The target is a putative auto-transporter adhesin head GIN domain-containing protein from Balneolaceae.

Target sequence: MKKATYILSALLLTTIFATNAVAQVTHLRTFELKPFNEIVFDSETEIIIIKSTRNQLSISGDSTFIAEFEVENSENKLSFELDKDQSEKVVRVIVEYTTLDRAVTSGSGQYYFVKLDEENLKIYNEDGKISLRGRTDSIKIYSEKGENDFSNLTVKNMLAYLGEAATILEPKNQ

Starting minibinder sequence: MSKKEKKEKRRKKEKLRKQFKSELVSKLDKQVEKNQKQKKPLEDSIKDLRKIRKKLRKKYQKKFKKI

Here is the predicted structure of the unmutated complex.
């Protein structure tokens, strides 16, 4: 059972690298992050947010843009903004975190939260496409017009405050 | 418009978006906790949150127009 979990995680990472290896003129940057428990992302690209034993951001894409890319990481927050033009220059963003209490997402990007293992999670998703995989004891979500896929989330207590244009795929084991 | 002016305008817009998000999250979080302590029905809580969002968006739309 532990080998199957490790193999699945390794396959996900390997698949991502193999797919992006065909991309031309790419550069990879890695940021060692100070501790944080809140993320604030606004983007038009795909971002993977994964529970880990370290706080790290990896970004790849157009070498000129990646060389100039900056993140804000202070006051227990990690944040960055990628507009449409900047998002087109990004191939992949992977955010590794050790603690997470709140996520604020906006823009039409896709946000994949994987290996969640939390006690209390708060999500403010204005208009993004988010997918949560793992578990949390409780979750509170506000979403004005986002797409919220919780079908692979195990949760004991959920409160959802959804705008008329927001959608949610609920957890199966409620 | 010069390159310098375009960069300055972009930076001001980014600052306003950050301010809006920070203020919105703070106000919504506070209202959710208040409504939960009062055991307010979910439909009424959603209306409270929408009102906060609507008011704050109008405030920031005016600020964006000045840029």
């Amino acid at each position: 059972m532990k080998k199957a979990t490790y193999i699945l995680s390794a396959l996900l990472l390997t698949t991502i690298f193999a797919t992006n290896a065909v991309a031309q003129v790419t550069h990879l940057r890695t940021f060692e992050l100070k501790p944080f428990n809140e993320i604030v992302f606004d983007s038009e690209t795909e971002i993977i947010i994964i529970k880990s034993t370290r706080n790290q951001l990896s970004i790849s894409g157009d070498s000129t843009f990646i060389a100039e890319f900056e993140v804000e990481n202070s006051e227990n927050k990690l944040s960055f903004e990628l507009d449409k033009d900047q998002s087109e220059k990004v191939v992949r963003v992977i955010v590794e975190y050790t603690t997470l209490d709140r996520a604020v997402t906006s823009g039409s990007g896709q946000y994949y939260f994987v290996k969640l293992d939390e006690e209390n999670l708060k999500i403010y998703n204005e208009d993004g496409k988010i997918s949560l995989r793992g578990r949390t004891d409780s979750i509170k979500i506000y979403s004005e017009k986002g797409e919220n896929d919780f079908s692979n989330l195990t949760v004991k207590n959920m409160l959802a405050y959804l705008g008329e244009a927001a959608t949610i795929l609920e957890p199966k084991n409620q | 418009m010069s390159k310098k002016e375009k960069k300055e305008k972009r930076r001001k817009k980014e600052k306003l978006r950050k301010q809006f998000k920070s203020e919105l999250v703070s106000k919504l979080d506070k209202q959710v906790e208040k409504n939960q302590k009062q055991k307010k029905p979910l439909e009424d809580s959603i209306k409270d949150l929408r009102k906060i969002r609507k008011k704050l968006r109008k405030k920031y739309q005016k600020k964006f127009k000045k840029i």

All structures and binding outcomes described here are computed predictions, not measurements.

## Variant 1: Q36P/R50K

With Q36P/R50K, computed binding goes down sharply. In the starting design, which is the first parent, Q36 on binder helix 1 hydrogen-bonds to target K140, while R50 on helix 2 only grazes target L162, G163 and E164. The variant has no reliable placement on the target, so its new contacts cannot be read. Proline cannot make glutamine's hydrogen bond and tends to disrupt helices, making it the likelier culprit, but the edits are not tested apart.

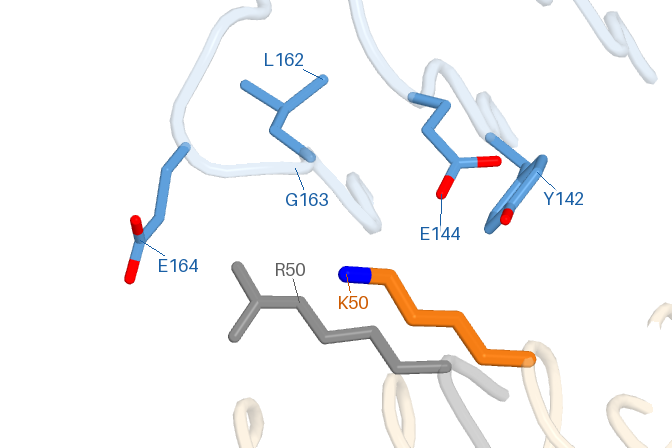
Binder edit R50K, with the old side chain in gray, the new one in orange, and target Y142, E144, L162, G163 and E164 in blue. Dashes in these pictures mark polar contacts in a single prediction; some don't hold up in repeat predictions, and the text doesn't count them.

## Variant 2: R10K/L42F

R10K/L42F ranks far lower than the parent and is dropped. The parent's R10, on helix 1, forms a salt bridge with target D83, and its L42, on helix 2, rests against target Y161. No dependable pose emerges after the edits. Lysine keeps the charge but has less reach, and phenylalanine may be too bulky for leucine's place, so either could be responsible.

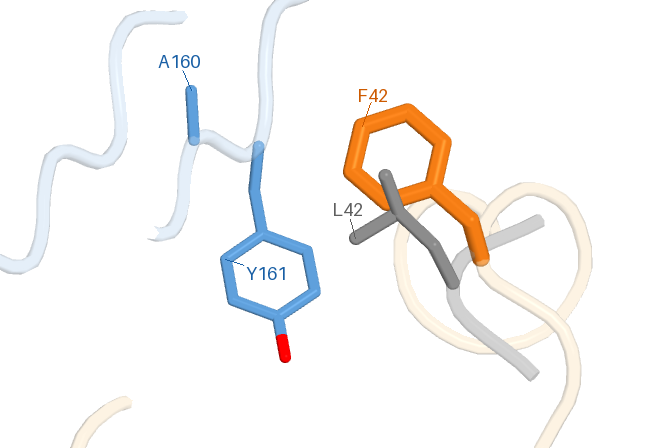
Binder edit L42F beside target A160 and Y161.

## Variant 3: K18A

The modelled interface deteriorates with K18A, and the parent stays. K18, on binder helix 1, makes a salt bridge with target E72, which a short, neutral alanine cannot do. The variant's position on the target becomes uncertain, suggesting that this parent relies on the charge pair to hold helix 1 in place.

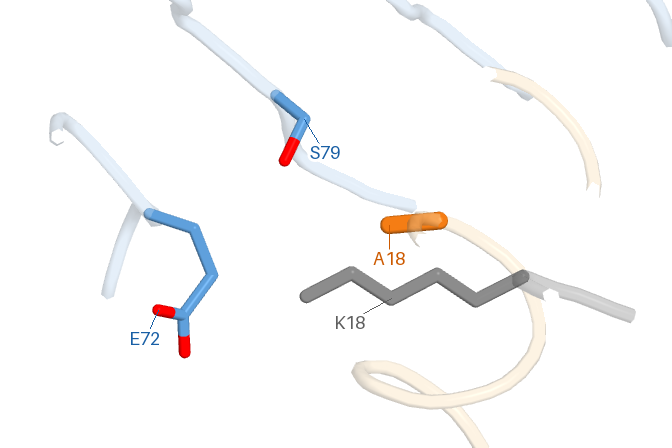
Binder edit K18A with target E72 and S79.

## Variant 4: V32M

Computed binding goes up with V32M, which becomes the parent. Valine at this helix 1 position touches target Y161. Methionine keeps that contact and also reaches target Y124. Its longer, flexible, nonpolar side chain suits the faces of aromatic rings, and it probably fills space between these tyrosines that valine leaves empty.

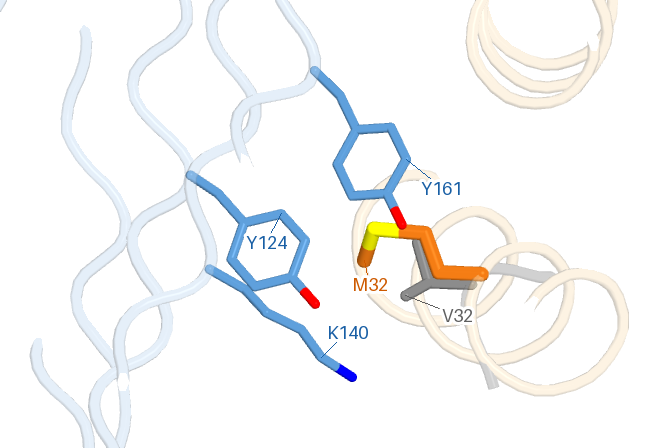
Binder edit V32M among target Y124, K140 and Y161.

## Variant 5: P41R

P41R sends computed binding steeply down and is not kept. P41 lies in the loop between the binder's helices and has no lasting contact with the target, yet the arginine variant cannot be placed with confidence. The contacts do not explain this. Proline restricts the backbone, so it may help set the turn that presents both helices together.

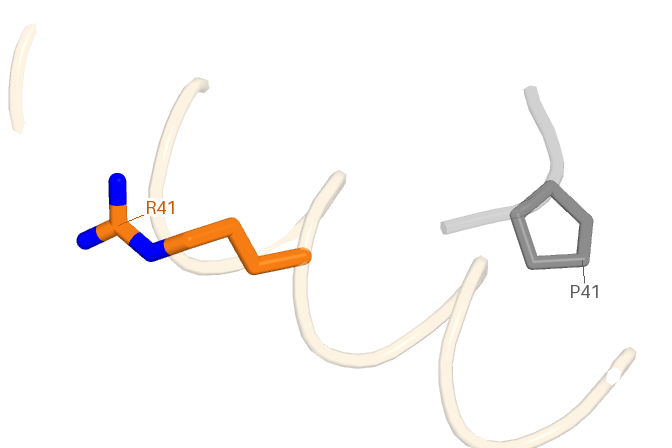
Binder edit P41R, with the variant laid onto the parent's pose and no target residue near enough to draw.

## Variant 6: K15R/Q38Y

K15R/Q38Y ranks higher, and both edits are carried forward. Both positions belong to binder helix 1, and neither touches the target consistently before or after the change. The contacts therefore offer no explanation, and neither edit can take the credit alone. An effect on the binder's own shape is one possibility.

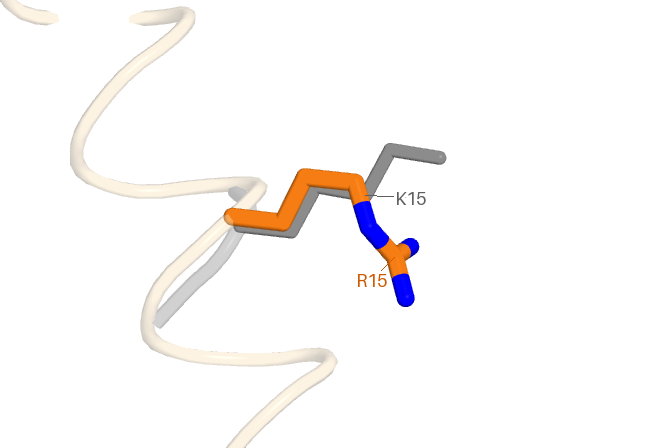
Binder edit K15R, with no target residue close enough to show.

## Variant 7: K40G

With K40G, the modelled interface deteriorates badly, so the lysine stays. Neither residue at this binder loop position engages the target steadily, but binder S45 on helix 2 loses its packing against target Y161. Glycine gives the backbone much more freedom, and a looser loop could let the start of helix 2 drift.

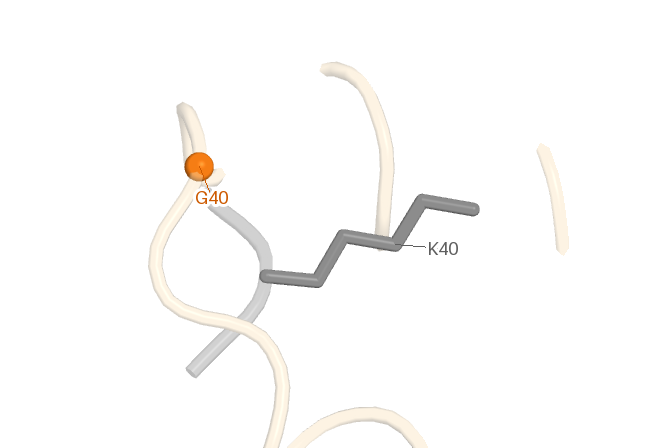
Binder edit K40G, with the parent laid onto the new pose and no target residue within drawing range.

## Variant 8: R17P/R53N

R17P/R53N ranks much lower and is discarded. In the parent, R17 on helix 1 pairs with target E81, while R53 on helix 2 forms salt bridges with target E126 and E144 and lies against the latter. P17 makes no steady contact, and N53 instead hydrogen-bonds to target Y142.

New salt bridges appear from binder K21 to target E81 and from binder R57 to target E126, but they do not rescue the variant. Removing positive charge opposite acidic residues and putting proline inside a helix are both plausible costs, and this variant cannot separate them.

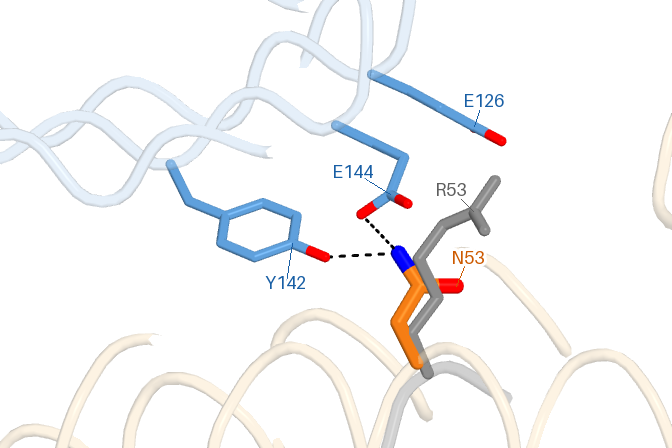
Binder edit R53N with target E126, Y142 and E144.

## Variant 9: I46L

Computed binding goes down with I46L, leaving the parent unchanged. I46, on binder helix 2, sits against target Y161, and leucine touches both Y161 and target L162. Elsewhere, binder K18 gains packing with target E72, but binder R53 loses its salt bridge to target E144. The different branching of leucine may nudge helix 2, giving up a charge pair worth more than the added packing.

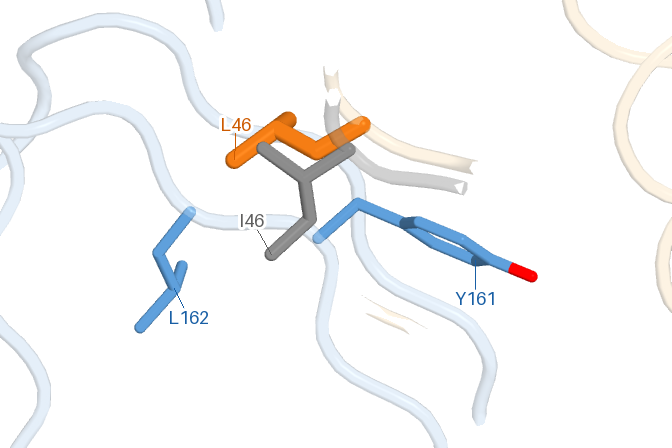
Binder edit I46L next to target Y161 and L162.

## Variant 10: S45A

S45A ranks lower, so the serine is retained. Both side chains contact target Y161 from binder helix 2, which leaves the result unexplained by the contacts. Alanine generally favors helices, but here the serine hydroxyl seems to offer something more useful, perhaps a closer fit.

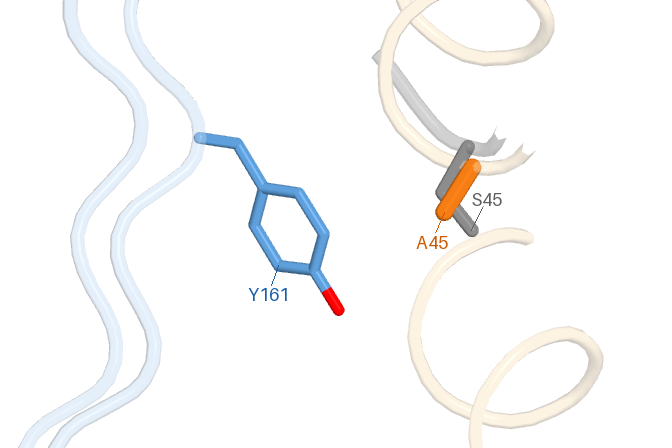
Binder edit S45A beside target Y161.

## Variant 11: D29F/L49I

The modelled interface deteriorates under D29F/L49I, and the pair is set aside. D29, on binder helix 1, has a salt bridge to target K122 and a hydrogen bond to target Y124. Phenylalanine exchanges these for packing against target K122, I123 and Y124. On helix 2, isoleucine keeps the contacts of L49 with target Y142 and Y161.

Binder L24 now meets target Y124 and binder R53 meets target Y142, but binder M32 loses touch with Y124. The new packing may not repay the lost polar bonds, or isoleucine may fit less well than leucine.

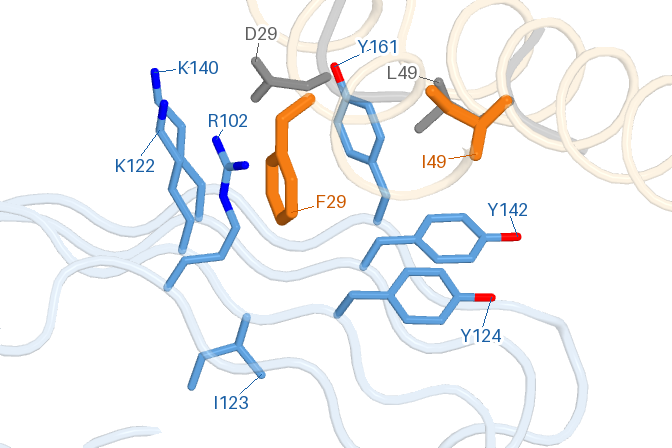
Binder edits D29F/L49I with target residues including K122, I123, Y124, Y142 and Y161.

## Variant 12: V25A/D29F

The modelled interface improves under V25A/D29F, making this the new parent. On binder helix 1, V25 touches target R102, V104 and Y124, whereas alanine touches only Y124. F29 gives up the aspartate's bonds to target K122 and Y124 and spreads across target R102, K122, I123, Y124, K140, I141 and Y142.

The pose shifts as well. Binder R15 gains a salt bridge with target E72, and binder K18 settles against target V40 and S79. Meanwhile binder M32 leaves target Y124, and binder Q36 loses its contacts with target K140 and L159.

Positions 25 and 29 are about one helical turn apart, so shrinking the first may make room for a ring at the second. That is an inference, since neither edit is tried alone and the previous variant also carries L49I.

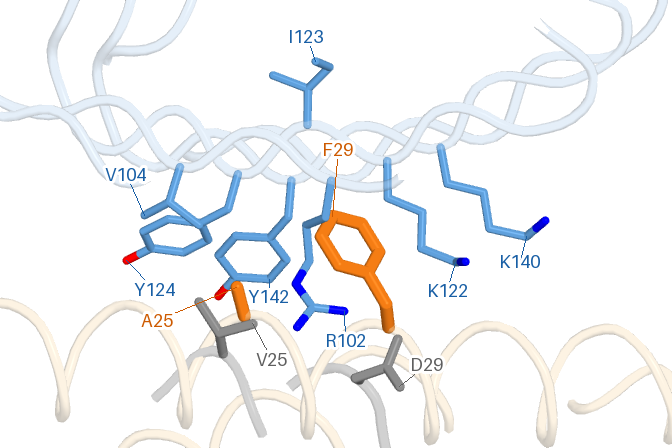
Binder edits V25A/D29F with target R102, V104, K122, I123, Y124, K140 and Y142.

## Variant 13: Q19A

Q19A brings computed binding down and is not carried forward. This helix 1 position has no persistent target contact as either residue, so the effect appears indirect. Binder F29 gains packing with target V104, and binder M32 with target K140 and I141, while binder E14 is no longer close to the like-charged target E81. However, binder R15 loses its salt bridge with target E72, and binder K18 leaves target V40. Those losses may outweigh the gains, though the contacts do not show why the edit causes them.

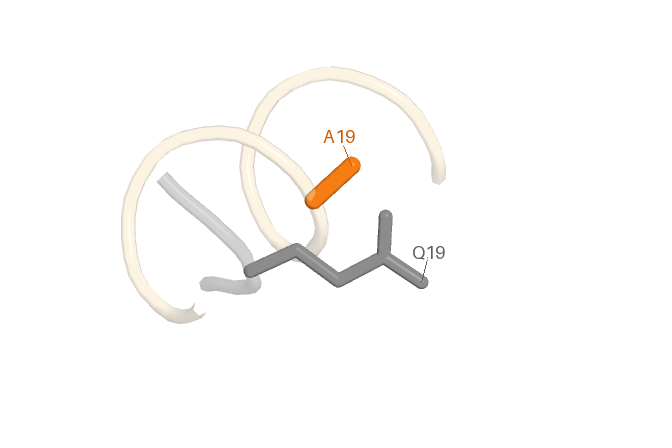
Binder edit Q19A, with no target residue near enough to appear.

## Variant 14: K18A

Made on the current parent, K18A ranks higher and is kept. The lysine lies against target V40, S79 and F80 and pairs with target E72, whereas alanine only brushes V40 and S79. Other helix 1 residues gain contacts: binder K7 forms a salt bridge with target E70, R11 rests on that same glutamate, and R15 packs against target E72. Binder K21 loses packing with target S106, and binder F29 with target I141 and Y142.

The same edit ranks lower in variant 3, where binder position 15 makes no steady contact. Now that R15 also pairs with target E72, the lysine is probably dispensable, and a smaller residue may let the helix settle better in its shifted pose.

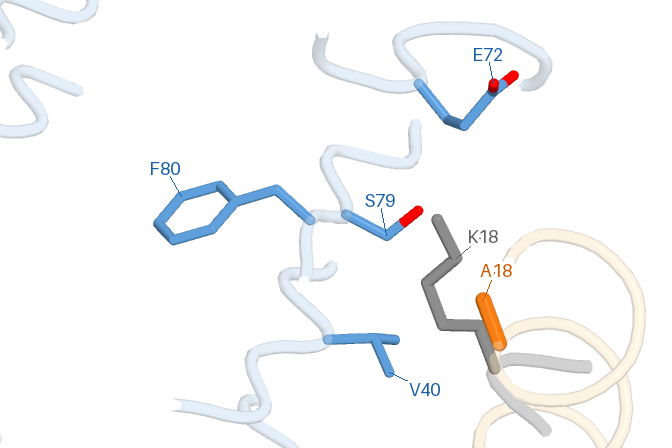
Binder edit K18A with target V40, E72, S79 and F80.

## Variant 15: E33P

Computed binding goes down with E33P, and the parent stands. E33, on binder helix 1, forms salt bridges with target K122 and K140 and lies along K140. Proline touches target L159 instead. Binder A18, M32 and Q36 gain packing with target V40, K140 and N157, respectively, but binder L42 and L49 both come away from target Y161. The lost charge pairs are a likely cost, and proline may also distort helix 1 enough to displace helix 2.

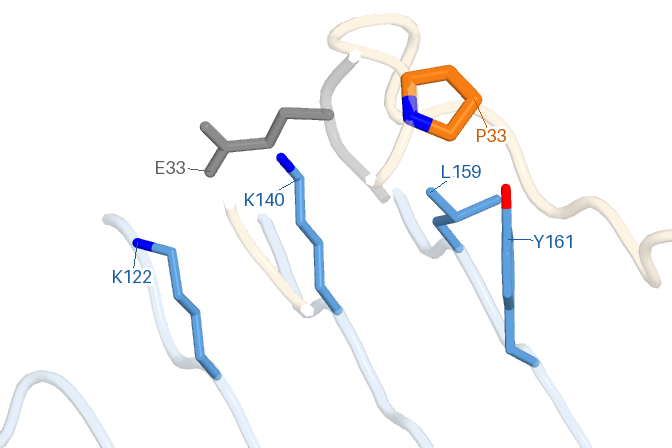
Binder edit E33P with target K122, K140, L159 and Y161.

## The resulting design

The best design overall is variant 14, which carries K15R/K18A/V25A/D29F/V32M/Q38Y. It ranks far higher than the starting design, and its interface is predicted with confidence.

Final sequence: MSKKEKKEKRRKKERLRAQFKSELASKLFKQMEKNQKYKKPLEDSIKDLRKIRKKLRKKYQKKFKKI

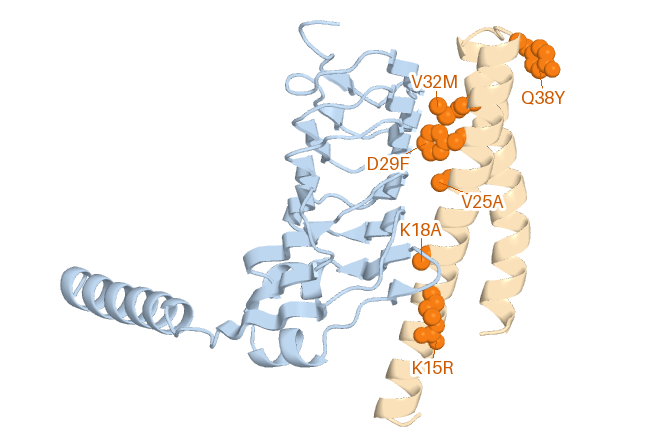
The whole final complex, with the target in pale blue, the binder in pale orange, and side chains that differ from the start as orange spheres.

## What the predictions favor

The predictions favor a largely nonpolar binder face over target Y124, Y142 and Y161. Binder L24, A25, L28 and F29 cover Y124, L28 and L49 meet Y142, and M32, L42, S45 and L49 gather around Y161. Methionine does better than valine at binder position 32, and a small residue at 25 with an aromatic one at 29 is favored as a pair. Helix 2 appears sensitive to fine changes in shape, since even S45A and I46L rank lower.

Around that core, the models favor complementary charges. Binder K7, R11 and R15 face target E70 and E72, while binder R10, R17 and K21 pair with target D83, E81 and D42, respectively. On helix 2, R50 pairs with target E144 and E164, and R53 with target E126. Target K122 and K140 are matched by an acidic residue at binder position 33. Alanine is favored at binder position 18 only in the later design, where target E72 has another partner.

The predictions argue against putting proline into helix 1, stripping a charged target residue of its partner without compensation, and altering binder Q19, K40 or P41, which matter to computed binding even though they make no steady contact with the target.